Researcher: A histidine, flanked in sequence by an isoleucine and a cysteine, sits in a loop at the site on our target, a DUF952 domain-containing protein from Bacillota.

The target sequence is MLILHCIKEKLYEEMREDRYFGKVLLKNNPFIHCSSIEYFWRVSPHFDNEKEKLVLLVIDTDNLDVPVKWEDLEGCGREYPHIYGLVKMEAIKNVLPYLKKEDGTWIKNEELKHIADK

The starting minibinder, 91 residues long, is SVEEQFALIRRLQRRIQELRAQIRAARGRDPERVARLEAELRRVRRELRYVMLLLPGPDIFYGGPDDDATEEEKREYEEVLRERRRRARRQ

The two are predicted to dock like this:
Amino acid sequence: MLILHCIKEKLYEEMREDRYFGKVLLKNNPFIHCSSIEYFWRVSPHFDNEKEKLVLLVIDTDNLDVPVKWEDLEGCGREYPHIYGLVKMEAIKNVLPYLKKEDGTWIKNEELKHIADK
Amino acid sequence: SVEEQFALIRRLQRRIQELRAQIRAARGRDPERVARLEAELRRVRRELRYVMLLLPGPDIFYGGPDDDATEEEKREYEEVLRERRRRARRQ
Repeated sequence: MLILHCIKEKLYEEMREDRYFGKVLLKNNPFIHCSSIEYFWRVSPHFDNEKEKLVLLVIDTDNLDVPVKWEDLEGCGREYPHIYGLVKMEAIKNVLPYLKKEDGTWIKNEELKHIADK
Repeated sequence: SVEEQFALIRRLQRRIQELRAQIRAARGRDPERVARLEAELRRVRRELRYVMLLLPGPDIFYGGPDDDATEEEKREYEEVLRERRRRARRQ
């Protein structure tokens, strides 16, 4: 199953030292926050004002060697996938550019359009 | 600590789930109880948003307002996002 994680490009490059990604993200959190492809449009407003270049990591949960828990952390009535550990680099199936309109809002990547927003 | 903050988040999350179950059970039978439970749900969700505002790091708000959120609830959520972004920039 494919899930998404959005991060600054520079931070991604700094965290991919070995065969695993996410060491800095786990320093202060027990898991890495992700979104289903269907829900990412709800997440994208977090990044509207981000001036640094962002990437979307496309992660295949079948290639993870750590638990993924679907949790409703915010109590919003929707569950989001949380990765409880480091991400094997081979689980990252694609690194997509985070595309923005001039107003800063997200443009869904062509690679993701076959999955409808919910 | 971060561990204490996540323990509080999990407690609030459980309380939200309990309140939602109680509202479902009371809906259509006891409108005064539903109104009280909905008010409590709003209070607990505000507390959860406040606790999440204090979490470190840029990737914490993977969620958003409820599908049936009022315009006021949407504005409250946007203010939380603005404050979170301001705090992240100071780091």

Modeller: Every structure and outcome here is a prediction, with no measured affinity behind it.

Researcher: What does Q13Y+I60H+P65Y+R85T do to the binder?

Modeller: These positions lie in helix 1, the loop and helix 3. The starting design has no reliable placement on the target, so their contacts are unknown. Predicted affinity falls. The mutant also lacks a reliable placement, leaving no structural explanation.

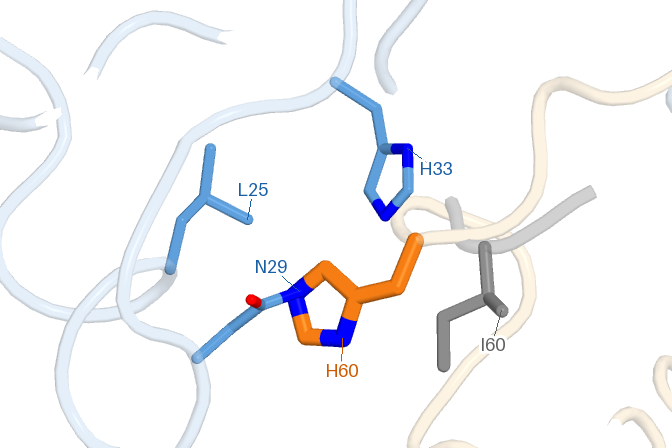
I60H near target Leu25, Asn29 and His33, with the old side chain gray, the new one orange and target residues blue. Dashes in these pictures mark polar contacts in a single prediction; some don't hold up in repeat predictions, and the text doesn't count them.

Researcher: And F61Y+Y62K+G63A+D66E?

Modeller: All four are loop positions, again without known contacts. Predicted affinity falls against the starting design. The pose remains uncertain, so no single substitution can be blamed.

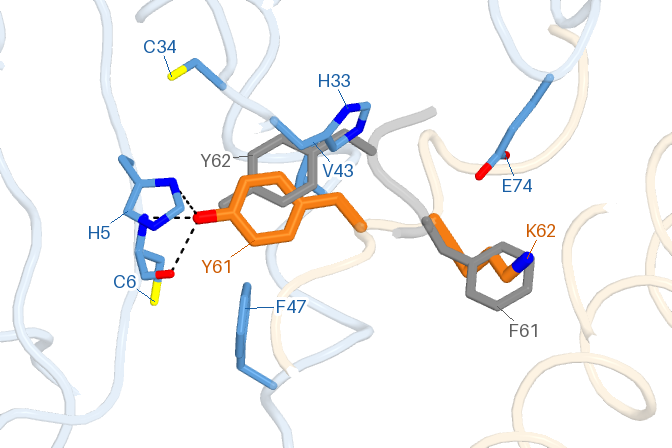
Y62K and F61Y near target His5, Cys6, His33 and Glu74.

Researcher: What about F6W+F61Y?

Modeller: These phenylalanines, in helix 1 and the loop, have no established partners. Predicted affinity rises sharply, making this the best design so far. A credible pose emerges: binder Trp6 hydrogen-bonds to the target's Asn28 backbone and rests against Asn29, Pro30 and Phe31, while binder Tyr61 meets target His33 and Glu74. Tryptophan's broad ring and NH plausibly suit that partly polar patch, though the pair shares the credit.

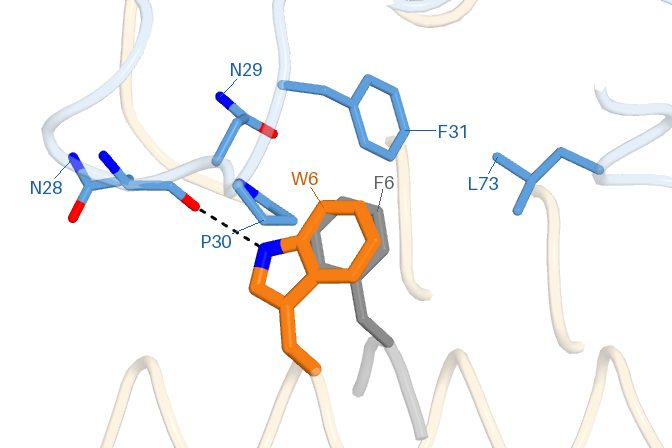
F6W beside target Asn28, Asn29, Pro30 and Phe31.

Researcher: With that pair kept, how does W6F+R20K+R45K+Y77F fare?

Modeller: Besides Trp6's contacts, binder Arg20 lies against target Gly75, Arg45 hydrogen-bonds to the target's Glu74 backbone, and Tyr77 to target His46. Predicted affinity falls steeply, and the pose becomes unreliable. The substitutions look conservative, but each removes hydrogen-bonding capacity, and the losses may add up.

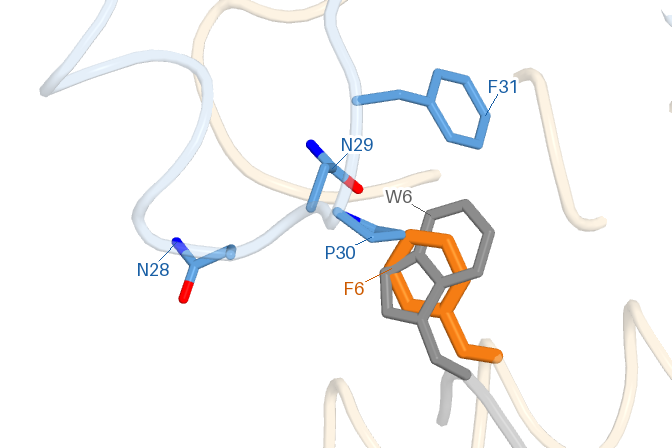
W6F with target Asn28 through Phe31.

Researcher: Next is I16E+M52F+P58K+G64D.

Modeller: Binder Ile16 touches target Glu74, Met52 touches Leu73, and Pro58 sits against Leu11, Val24 and Leu25. The binder's Gly64 backbone hydrogen-bonds to target Arg78. Predicted affinity falls a long way, with no dependable pose left. Charges replacing nonpolar contacts could be responsible, as could losing glycine's flexibility.

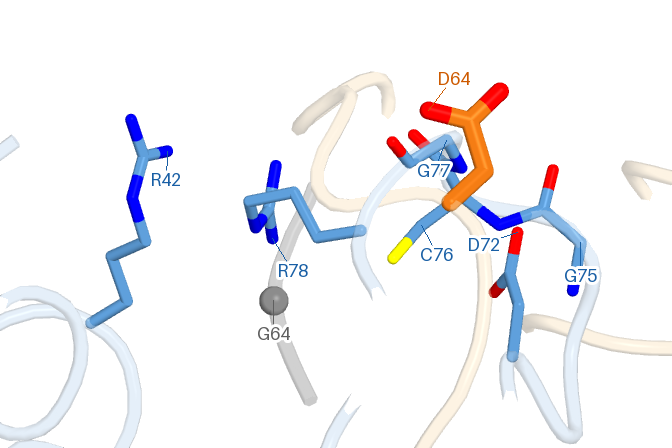
G64D, laid onto the earlier design's pose, near target Arg42, Cys76 and Arg78.

Researcher: What happens with R45Q+P58D?

Modeller: Arg45, in binder helix 2, bonds to the target's Glu74 backbone, and Pro58 occupies that nonpolar patch. There is a large fall in predicted affinity. Gln45 keeps the bond and adds one to the target's Gly75 backbone, but Asp58 only grazes target Lys8 and Leu11. Neighbouring binder Asp59 loses target Leu25 and His33. I suspect the loop suffers without its rigid, nonpolar proline.

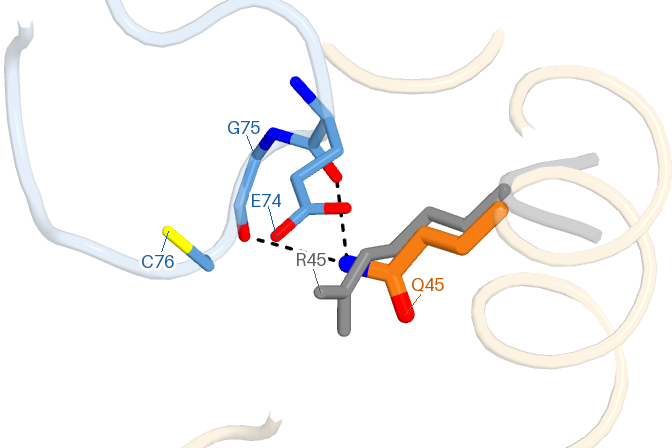
R45Q beside target Glu74, Gly75 and Cys76.

Researcher: And Y62F+D67S+L81I+R85E?

Modeller: Binder Tyr62 hydrogen-bonds to the target's Cys6 backbone and nestles against His33, Cys34, Ser35 and Val43. Binder Asp67 forms salt bridges with target Arg42 and Arg78. In helix 3, Leu81 touches target His46, while Arg85 reaches Pro45 and Asn49. Predicted affinity falls heavily. In a shifted pose, Phe62 retains only His33, Ser67 meets target Trp41 and Arg42 without salt bridges, and both helix 3 positions disengage. Losing the hydroxyl and the acid together probably loosens the loop.

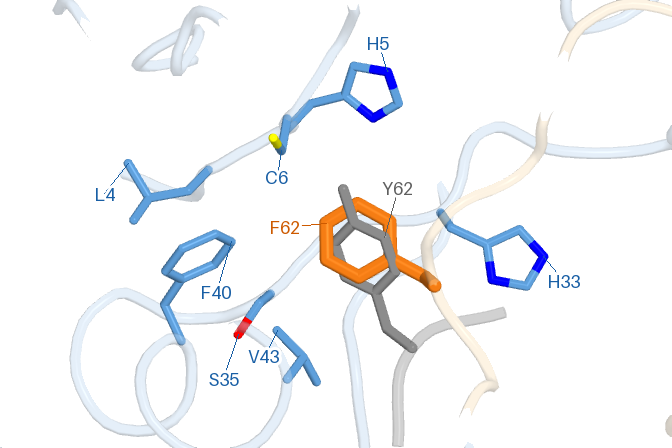
Y62F near target His5, Cys6, His33 and Val43.

Researcher: How about I16K+R20M+G64D+R85L?

Modeller: The original residues contact target Glu74, Gly75, Arg78, and Pro45 with Asn49, respectively. Predicted affinity again falls far, and no trustworthy placement remains. This mutant shares G64D and a charge at position 16 with an earlier one, so both are suspects, though neither is isolated.

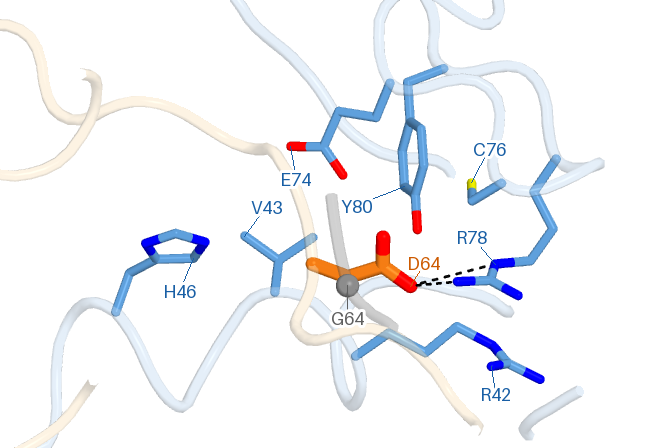
G64D near target Arg42, Glu74, Cys76 and Arg78.

Researcher: What comes of R10F+L48R+M52Y+Y62I?

Modeller: Binder Arg10 only brushes target Pro30 and Tyr84, Leu48 touches Glu74, Met52 touches Leu73, and Tyr62 holds its place by Cys6 and His33. Predicted affinity rises, and all four carry forward. The binder repositions, with Phe10 against target Pro30 and Arg48 contacting Leu73 while hydrogen-bonding to the Asp72 backbone. Tyr52 bonds to target His33 and lies across Leu73 and Glu74. Ile62 makes little contact, so Tyr62 is dispensable in this combination. Better coverage by the helices may compensate.

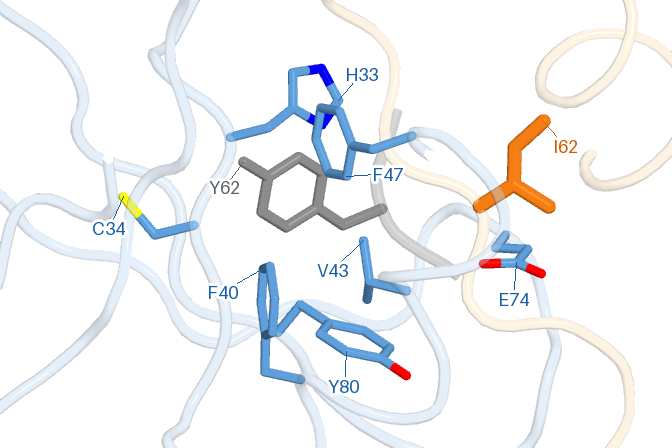
Y62I near target His33, Val43, Phe47 and Glu74.

Researcher: On that background, what does R24A+E47Q+Y50R+V80L do?

Modeller: These positions span all three helices, and none has a lasting target contact. Predicted affinity rises, giving a new best design so far. The replacements stay off the interface too. Elsewhere, binder Phe10 gains target Leu73 and the Tyr61 backbone bonds to His33, while Tyr52 loses its His33 bond and Arg49 its Glu74 contact. Any benefit seems indirect, and the contacts leave it unexplained.

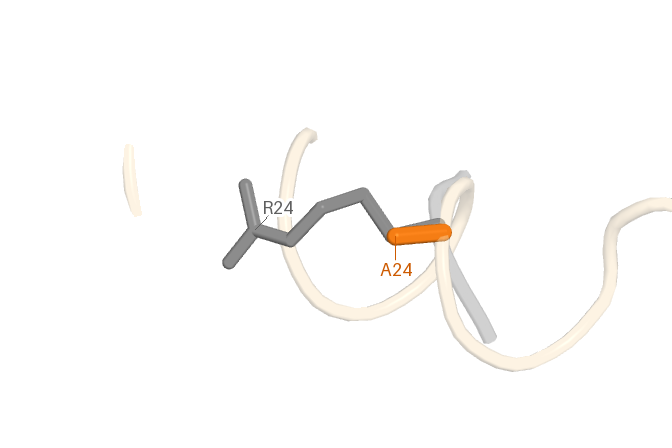
R24A, with no target residue near enough to draw.

Researcher: Then F10A+Y52M+I60V+D66K?

Modeller: Binder Phe10 now fits among target Pro30, Phe31, Leu73 and Tyr84. Tyr52 covers His33, Leu73 and Glu74, and Ile60 touches His33. Binder Asp66 pairs backbones with target Cys76 and forms a salt bridge with Arg78. Predicted affinity falls markedly. The pose moves, Ala10 and Val60 make only glancing contacts, Met52 keeps just His33, and Lys66 merely rests on Cys76. Smaller side chains probably bury less surface, and lysine cannot pair with arginine.

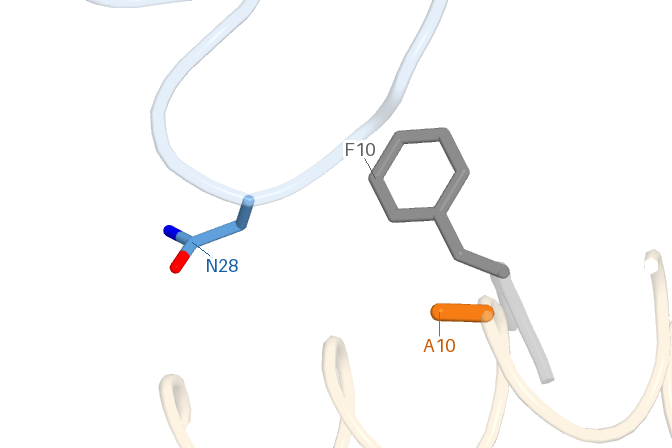
F10A near target Asn28, with the old binder laid onto the new pose.

Researcher: What about R48L+I60G+I62Y+D66P?

Modeller: Binder Arg48 holds target Asp72 and Leu73, Ile60 touches His33, Ile62 skims Arg42, Val43 and Glu74, and Asp66 engages Cys76 and Arg78. Predicted affinity falls. In an altered pose, Leu48 touches target Glu74, Gly60 makes a backbone bond to His46, and Tyr62 fails to regain its old site. Pro66 still touches Cys76 but has neither an acid nor a backbone NH, which may contribute.

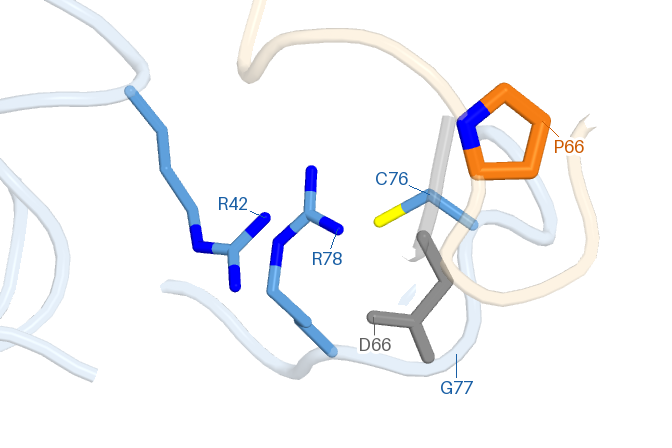
D66P beside target Arg42, Cys76 and Arg78.

Researcher: And R48A+Y77F?

Modeller: Arg48 has the same partners, and binder Tyr77 both touches and hydrogen-bonds to target Glu74. The result is a fall in predicted affinity. Ala48 scarcely reaches Leu73, and Phe77 scarcely reaches Glu74. Both lose their hydrogen bonds, the likely cost, despite a new one from binder Arg45 to the target's Gly75 backbone.

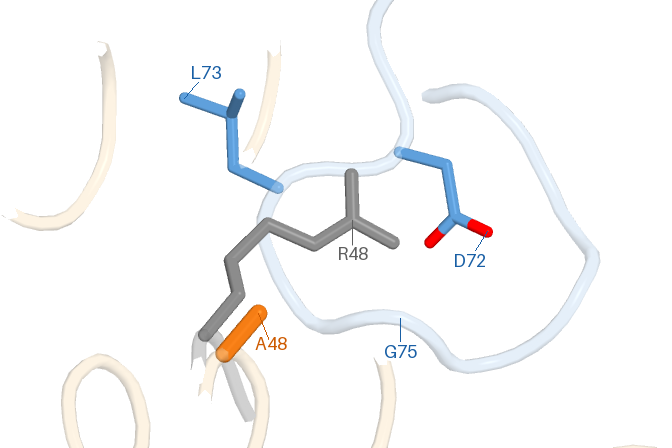
R48A near target Asp72, Leu73 and Gly75.

Researcher: How does W6F+R48L+Y61F+I62Y compare?

Modeller: Binder Trp6 bonds to target Asn29 and covers Pro30, Phe31 and His33. Tyr61 now hydrogen-bonds to target His5 and the Cys6 backbone, amid His33, Cys34, Val43 and Phe47. Arg48 and Ile62 sit as before. Predicted affinity falls substantially. The binder shifts, Phe6 touches only target Asn28 and Asn29, and Leu48 and Tyr62 meet Glu74. Phe61 keeps its packing but loses its hydrogen bonds, suggesting that polar groups help set this pose.

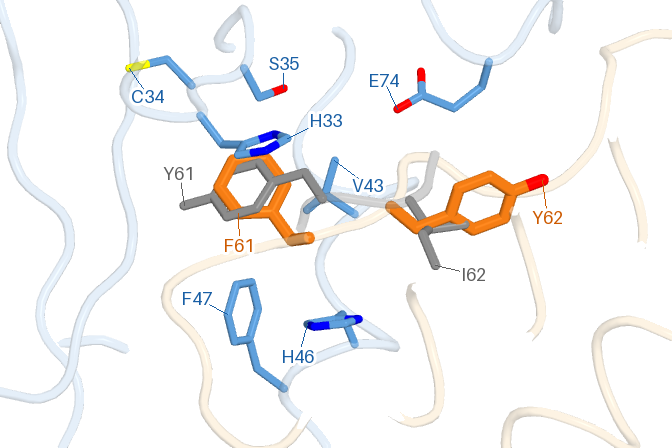
Y61F and I62Y near target His33, Val43, Phe47 and Glu74.

Researcher: What of F10Y+Q13R+I60V+I62V?

Modeller: Binder Phe10 fills its largely nonpolar patch, Gln13 leans on target Leu73, Ile60 touches His33, and Ile62 is peripheral. Predicted affinity falls sharply. Tyr10 keeps target Pro30 and bonds to Tyr84, Arg13 forms a salt bridge with Glu71, and the valines keep their predecessors' partners. Those new polar links apparently cannot repay the lost packing on target Phe31 and Leu73.

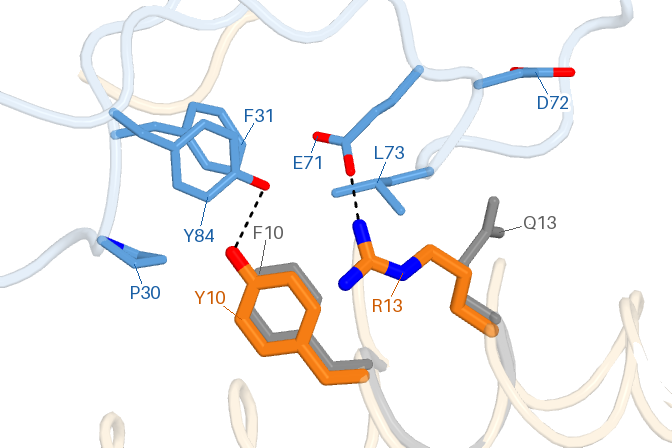
F10Y and Q13R among target Pro30, Phe31, Glu71, Leu73 and Tyr84.

Researcher: And Y52R+D59V+P65R+Y77D?

Modeller: Both binder tyrosines contact target Glu74, with Tyr52 also covering His33 and Leu73. Binder Asp59 lightly touches target Leu25, Asn29 and His33, and Pro65 grazes Arg42, Cys76 and Arg78. Predicted affinity falls steeply, and the placement becomes uncertain. Two rings disappear, and Arg65 and Asp77 would face like charges, any of which could hurt.

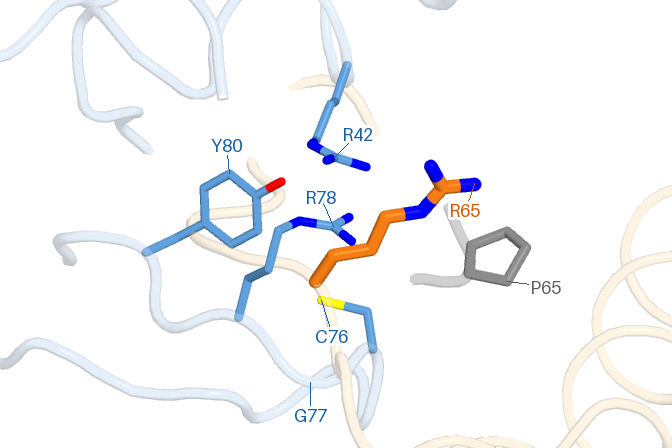
P65R, laid onto the earlier design's pose, near target Arg42, Cys76 and Arg78.

Researcher: Which design is best overall?

Modeller: It combines F6W+F61Y, R10F+L48R+M52Y+Y62I and R24A+E47Q+Y50R+V80L. Its predicted affinity is far above the start's, and its modelled interface is confident.

Its sequence is SVEEQWALIFRLQRRIQELRAQIAAARGRDPERVARLEAELRRVRRQRRRVYLLLPGPDIYIGGPDDDATEEEKREYEELLRERRRRARRQ

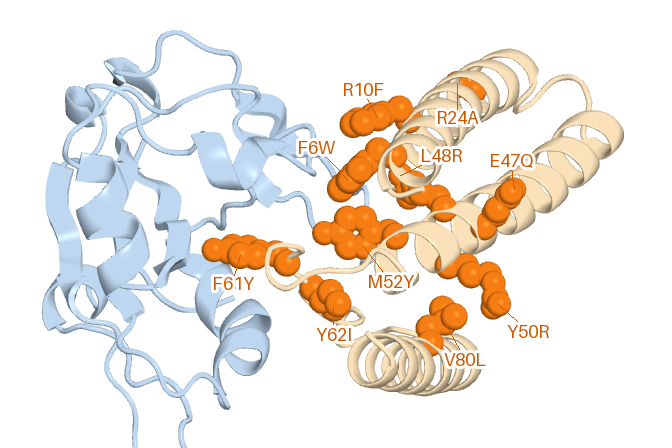
The final complex, with the target pale blue, the binder pale orange and side chains differing from the start as orange spheres.

Researcher: What does this target want from a binder?

Modeller: With the caution that substitutions always come in groups, the predictions favor aromatic side chains at several binder positions. Trp6 and Phe10 cover the target's Pro30 and Phe31, and Tyr52 spans His33, Leu73 and Glu74. Tyr61 lies against target His33, with hydrogen bonds to His5 and Cys6. Binder Ile9, Phe10 and Gln13 surround target Leu73.

They also favor matched polar groups: binder Arg48 for the target's Asp72 backbone, Tyr77 for Glu74, and Asp66 and Asp67 for Arg78 and Arg42. In the binder's loop, Pro58, Gly63 and Gly64 supply backbone hydrogen bonds. The changes to avoid are shrinking the aromatic anchors, stripping the hydroxyl from Tyr61 or Tyr77, adding one to Phe10, removing those loop acids, and putting charges at binder positions 16, 58 or 64.